# Editing a minibinder against a DUF3788 protein

The target was a DUF3788 domain-containing protein from Enterococcus.

Target sequence: MLWSEKYTKEVEPTPQQVKEFINNPMFEELDSYLQDTYKIKAKKAYSGCAMNQGIWKGWNIKYQKKGRSICTLYPQEGYVLALLPLNHEELAEAEILLPTLSKETQEIYNNAKVGRTGKSLPLEVRNESTVKDIKQIVSLRIHE

Starting binder sequence: SEEQREMIIEDKIIEFEALVNMVKESGASPEVVRAAREALFPEMMEQIEEVFEEVEEEEEEEQ

Modelled complex:
């Protein structure tokens, strides 16, 4: 059953229901890291967009700190798709960080298109290696 | 602040363009890509407004 079929716009899932649907401890690790380490609020938003085979449709989880978008997680069965925004200044920092990241993440970074205001990295959160990479990348957005 | 509002807008545009680009990269026709922009743009604007309101409330609380 697709995420958006189980939780419609009128039926917002609880945090426990989100964890149960994804059924991957890597999501729980990333969620706890973001909220506990940086005191980032997790908020749910709904997208009705069925494009890209419905991957984005349904409730998604947004992580924001003082108005700055840190990432968005799209629940899937067995993993989450993470979308990590970086502005142009942060991209310069990311180039220095890049050699320390996994090869898979480097490929995704290099393939992501740079727009006028920056780019976003689409990472599939399935394993610890990707979670480790995400932790490093989001630190570029925190601006302590 | 005007700088913070620009940052909020920029963040949401980055996400919006990435989603549209993912539709393009899936091999979708120009008409499908245009439909994706039309579906996602109002959602982006709604999210920007929500963040503006949240930040305004936080700034007032801190002063």
């Amino acid at each position: 059953m697709l995420w958006s079929e189980k939780y419609t716009k009128e039926v917002e899932p609880t945090p426990q229901q989100v964890k149960e649907f994804i059924n991957n401890p890597m999501f729980e690790e990333l969620d706890s890291y973001l909220q506990d380490t940086y005191k980032i609020k997790a908020k749910k938003a709904y997208s009705g967009c069925a494009m890209n085979q419905g991957i984005w449709k349904g409730w998604n989880i947004k992580y924001q700190k003082k108005g700055r978008s840190i990432c968005t997680l799209y629940p899937q069965e067995g993993y989450v798709l993470a979308l990590l925004p970086l502005n142009h200044e942060e991209l310069a920092e990311a180039e220095i960080l890049l050699p320390t990241l996994s090869k898979e993440t480097q490929e995704i970074y290099n393939n992501a298109k740079v727009g006028r205001t920056g780019k976003s990295l689409p990472l599939e959160v399935r394993n610890e290696s990707t979670v480790k990479d995400i932790k490093q990348i989001v630190s570029l957005r925190i601006h302590e | 602040s005007e700088e913070q509002r620009e940052m909020i807008i920029e963040d949401k545009i980055i996400e919006f363009e990435a989603l549209v680009n993912m539709v393009k990269e899936s091999g979708a026709s120009p008409e499908v890509v245009r439909a994706a922009r039309e579906a996602l743009f109002p959602e982006m604007m709604e999210q920007i407004e929500e963040v503006f309101e949240e930040v305004e409330e936080e700034e007032e609380e801190e002063q």

All structures and outcomes below were predicted by computation, and none was checked by experiment.

## 1. Glutamate 10 to lysine

Glu10, in the binder's first helix, only grazed target Thr117. With lysine there, the predicted complex seemed just as tightly bound, so the starting design remained the current lead. Lys10 made the same marginal contact, suggesting that charge mattered little here.

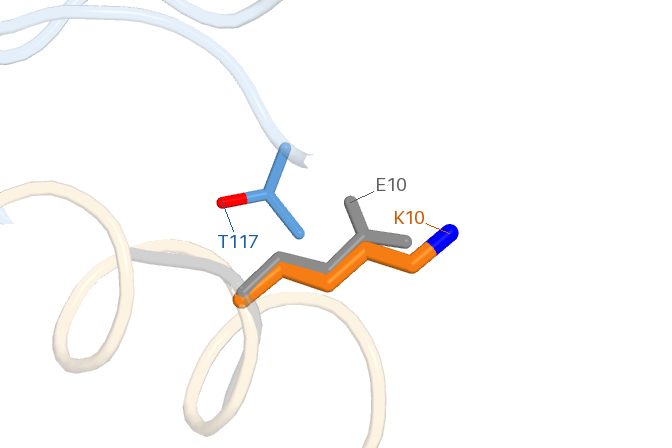
Glutamate 10 to lysine beside target Thr117, with the old side chain gray, the new one orange and the target blue. The close-ups each come from a single predicted structure, whose polar contacts are dashed; the text goes by what most predictions agree on, which may be fewer bonds.

## 2. Glutamate 15 to tyrosine

Binder Glu15 formed a salt bridge with target Lys62. Tyrosine made the predicted hold on the target far looser, and the edit was dropped. The candidate could not be placed reliably, but lost charge pairing and the bulky ring were plausible causes.

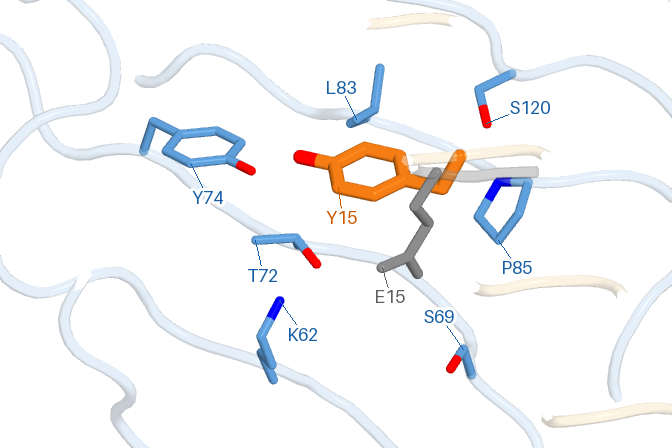
Glutamate 15 to tyrosine, overlaid on the earlier pose, with target Lys62, Thr72, Tyr74 and Leu83 among its neighbors.

## 3. Glutamate 25 to serine

Binder Glu25 brushed target Asn111 and Lys113. Predicted affinity with serine was essentially unaltered, and the current lead stood. Ser25 skimmed only Lys113, so the longer acidic side chain had probably contributed little.

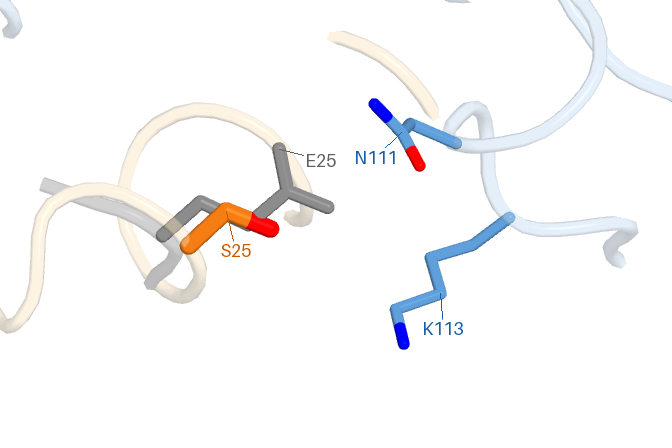
Glutamate 25 to serine near target Asn111 and Lys113.

## 4. Lysine 12 to aspartate

Binder Lys12 hydrogen-bonded to target Gln64 and Ser69, close to the like charge of target Lys62. With aspartate, the modelled complex seemed more loosely bound, and lysine stayed. Asp12 found no lasting partner, and the backbone hydrogen bond from binder Ile14 to target Ser120 disappeared. Aspartate may have been too short to reach Lys62 while crowding negative charge beside binder Asp11 and Glu15.

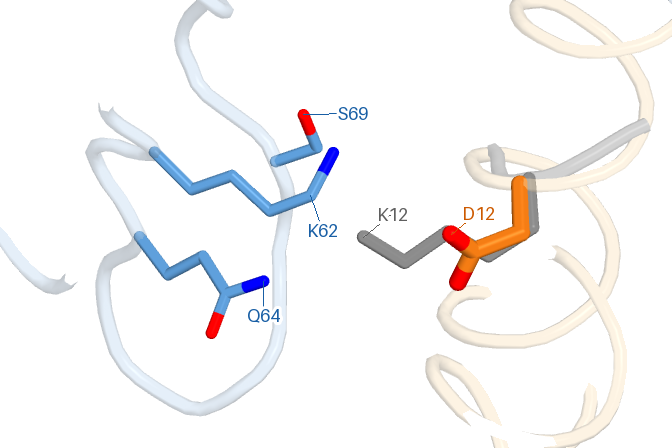
Lysine 12 to aspartate with target Lys62, Gln64 and Ser69.

## 5. Isoleucine 8 to threonine

Binder Ile8 rested against target Gly67. Threonine left the computed hold far looser and was discarded. No dependable pose emerged to explain this. Glycine leaves its backbone exposed to close packing, and a smaller, more polar side chain may have covered it poorly.

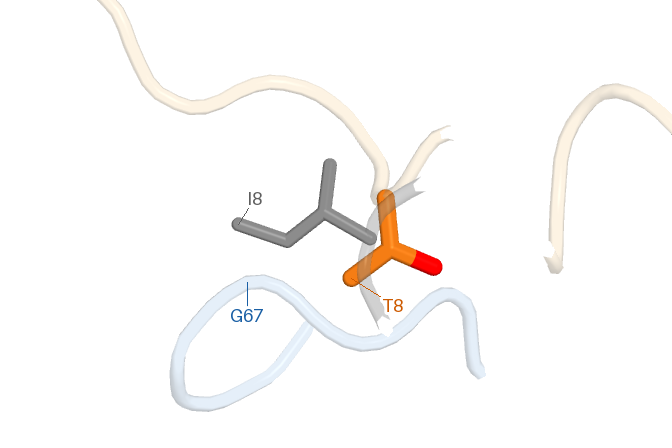
Isoleucine 8 to threonine beside target Gly67.

## 6. Lysine 12 to leucine

This edit removed the binder amine that hydrogen-bonded to target Gln64 and Ser69. Predicted affinity was about unaltered, leaving the current lead in place. Leu12 only grazed Ser69, and binder Ile14 again lost its backbone bond to target Ser120. Those losses alone therefore seemed unlikely to explain the aspartate result, which more probably reflected the short, negative side chain itself.

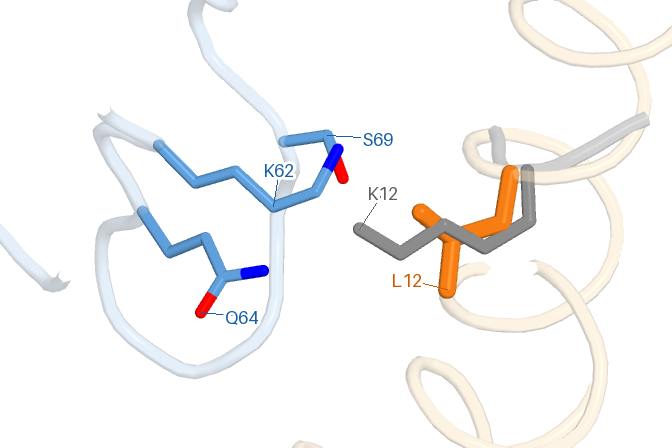
Lysine 12 to leucine with target Lys62, Gln64 and Ser69.

## 7. Glutamate 10 to serine and glutamate 25 to glutamine

Binder Glu10 lightly touched target Thr117, as Glu25 did target Asn111 and Lys113. With both edits, the predicted complex seemed just as tightly bound, and neither was kept. The same faint contacts persisted, again suggesting that neither position needed an acid.

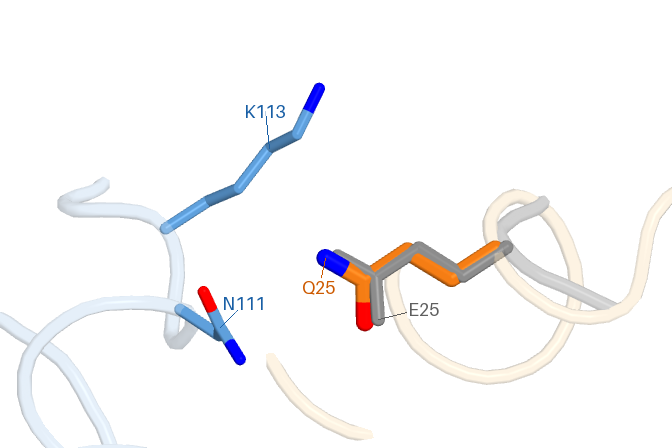
Glutamate 25 to glutamine near target Asn111 and Lys113.

## 8. Aspartate 11 to serine and glutamate 25 to tyrosine

Binder Asp11 sat against target Ser69, hydrogen-bonded to its backbone and formed a salt bridge with target Arg141. Binder Glu25 merely skirted target Asn111 and Lys113. Together the edits made the predicted hold far looser, and both were dropped. The pose was uncertain. Since position 25 had tolerated other residues, losing Asp11 was the likelier cause, although the tyrosine could not be cleared.

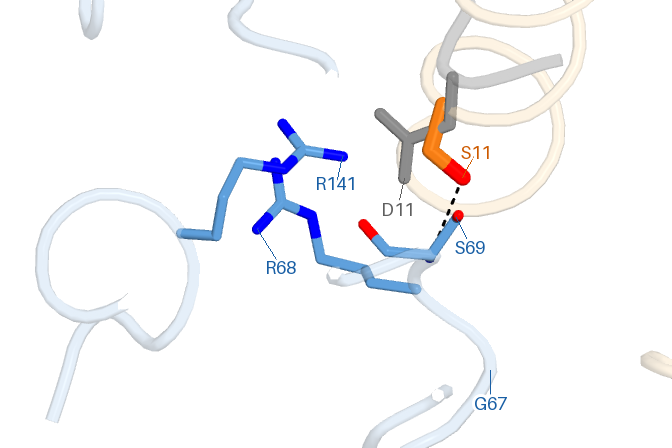
Aspartate 11 to serine with target Gly67, Arg68, Ser69 and Arg141.

## 9. Valine 51 to threonine

Val51, in the binder's second helix, lay against target Gly67. Predicted affinity with threonine improved, and this candidate became the current lead. Thr51 kept that packing and added a hydrogen bond to target Gln64. Threonine resembles valine with a hydroxyl replacing one methyl, so it probably gained a polar partner without disturbing the fit.

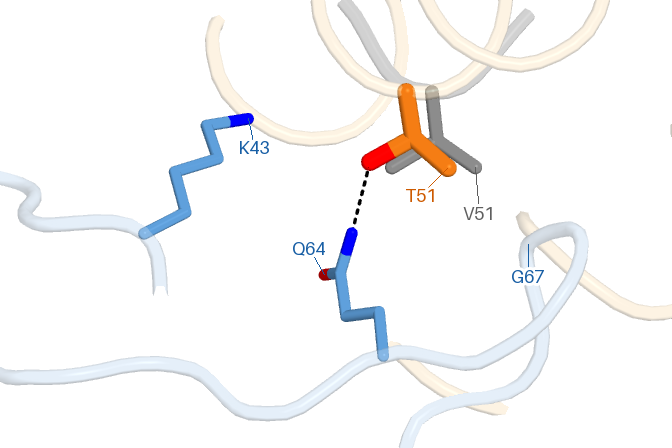
Valine 51 to threonine with target Lys43, Gln64 and Gly67.

## 10. Glutamine 4 to arginine and alanine 39 to glutamine

Binder Gln4 hydrogen-bonded to the backbone of target Lys66, and binder Ala39 touched target Cys49. With both edits, the modelled complex seemed more tightly bound, and they joined Thr51 in the current lead. Arg4 preserved the backbone bond, Gln39 covered target Gly48 as well as Cys49, and binder Val23 gained contact with target Met51. Broader packing may have helped, but neither edit was tested alone.

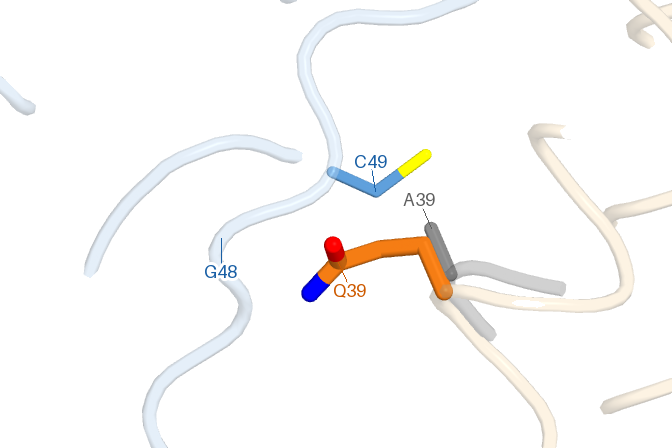
Alanine 39 to glutamine beside target Gly48 and Cys49.

## 11. Glutamate 46 to glutamine

Binder Glu46 had no consistent target contact. Glutamine left the predicted hold neither tighter nor looser and was not adopted. Gln46 also lacked a partner, which probably explained the indifference. Elsewhere, binder Glu25 settled against target Lys113 and binder Val32 against target Met51, without evident benefit.

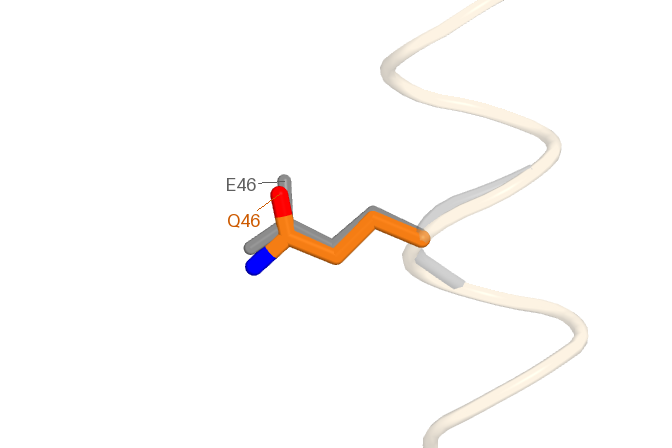
Glutamate 46 to glutamine, with no target residue near enough to draw.

## 12. Lysine 12 to tryptophan and glutamate 15 to valine

In the current lead, Lys12 hydrogen-bonded to target Gln64 and Ser69. Binder Glu15 engaged the target through a salt bridge with Lys62, hydrogen bonds to Thr72 and Tyr74, and packing against Leu83. Predicted affinity for the pair was severely compromised, and both edits were rejected.

Trp12 leaned on target Lys62 and Val15 on target Pro85. Binder Asp11 gained a salt bridge with target Arg68 but stopped packing against Ser69, while binder Met7 left target Gly67 and binder Val32 met target Met51. Losing the polar network of Glu15 would fit candidate 2 as well, though the tryptophan may have contributed.

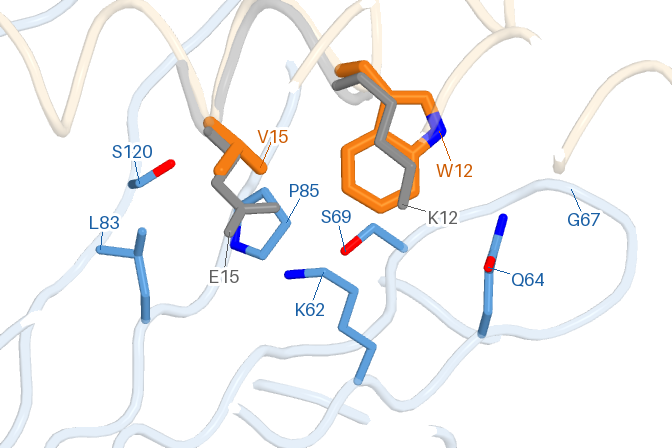
Lysine 12 to tryptophan and glutamate 15 to valine amid target residues including Lys62, Gln64, Ser69, Leu83 and Pro85.

## 13. Valine 32 to glutamate

Binder Val32 scarcely reached target Met51 in the current lead. With glutamate, the computed complex seemed just as tightly bound, and valine stayed. Glu32 packed against Met51, but placing a charge beside a nonpolar side chain may have offset any gain.

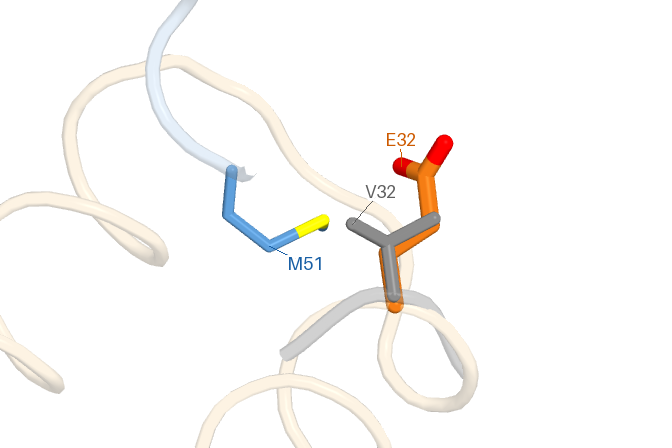
Valine 32 to glutamate beside target Met51.

## 14. Isoleucine 14 to arginine and glutamine 39 to phenylalanine

Binder Ile14 nestled among target Pro85, Asn87, Thr117, Gly118 and Lys119, while binder Gln39 covered target Gly48 and Cys49. The edits made the predicted hold far looser, and neither was carried forward.

Phe39 retained the contacts of glutamine. Arg14 stayed in the pocket and added hydrogen bonds to target Leu86 and Thr117, but approached the positive charge of target Arg141. Binder Arg4 and Lys12 lost their respective bonds to target Lys66 and Ser69. Repulsion and the cost of enclosing a charge plausibly outweighed the new bonds, although the two edits were not separated.

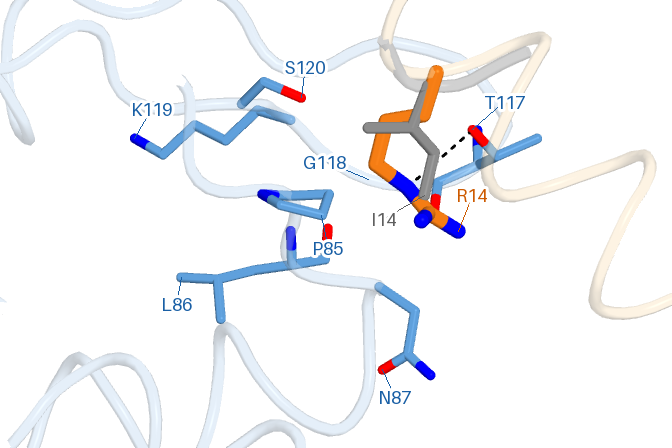
Isoleucine 14 to arginine among target Pro85 through Asn87 and Thr117 through Ser120.

## 15. Glutamate 50 to asparagine

Binder Glu50 formed a salt bridge with target Lys43. Predicted affinity with asparagine was about unaltered, so the current lead stood. Asn50 made no persistent contact, and binder Glu54 traded its own bridge to Lys43 for a hydrogen bond to target Gln64. Either that bond compensated or the bridges were worth little.

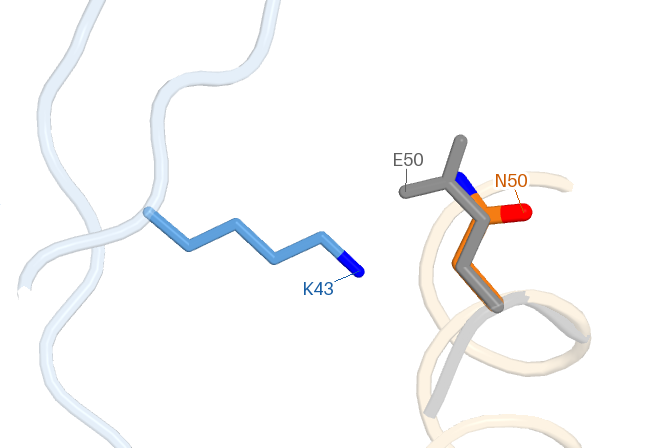
Glutamate 50 to asparagine near target Lys43.

## 16. Glutamate 54 to leucine

Binder Glu54 lay along target Lys43 and paired with its charge. With leucine, the predicted complex seemed just as tightly bound, and the edit was not kept. Leu54 hardly reached Lys43, suggesting that this salt bridge was dispensable, as those exposed to water often are.

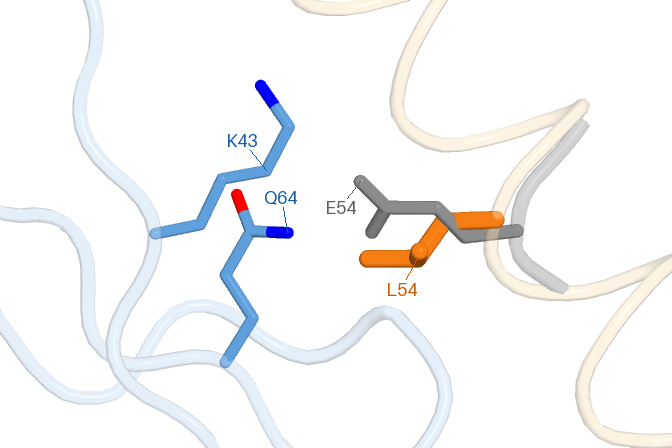
Glutamate 54 to leucine near target Lys43 and Gln64.

## The final design and what the target wants

The best design was candidate 10, carrying glutamine 4 to arginine, alanine 39 to glutamine and valine 51 to threonine. It was predicted to bind far better than the start, with a confidently modelled interface.

Final binder sequence: SEERREMIIEDKIIEFEALVNMVKESGASPEVVRAAREQLFPEMMEQIEETFEEVEEEEEEEQ

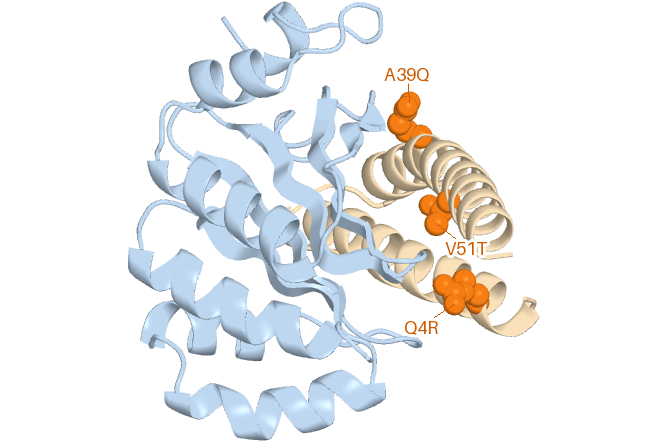
The whole final complex, with the target pale blue, the binder pale orange and side chains that differ from the start as orange spheres.

On the binder's first helix, the predictions favored nonpolar Ile8 against target Gly67 and acidic Glu15 facing target Lys62, Thr72 and Tyr74. Paired edits suggested, less certainly, keeping acidic Asp11 by target Ser69 and Arg141, and nonpolar Ile14 in the pocket beside target Pro85. Binder Leu19, Met22 and Val23 packed around target Trp56 but were never varied.

On the second helix, the predictions favored threonine at position 51, touching target Gly67 while hydrogen-bonding to Gln64. Binder Gln39, over target Gly48 and Cys49, was favored jointly with Arg4 on the first helix. Binder positions 10, 32, 46, 50 and 54 tolerated the replacements tried, as position 25 did serine and glutamine.

The predictions argued against threonine at binder position 8, aspartate at 12 and loss of the acid at 15, and probably against losing the acid at 11 or placing a positive charge at 14. Overall, they favored adding contacts while preserving the first helix's packing and charge pairs.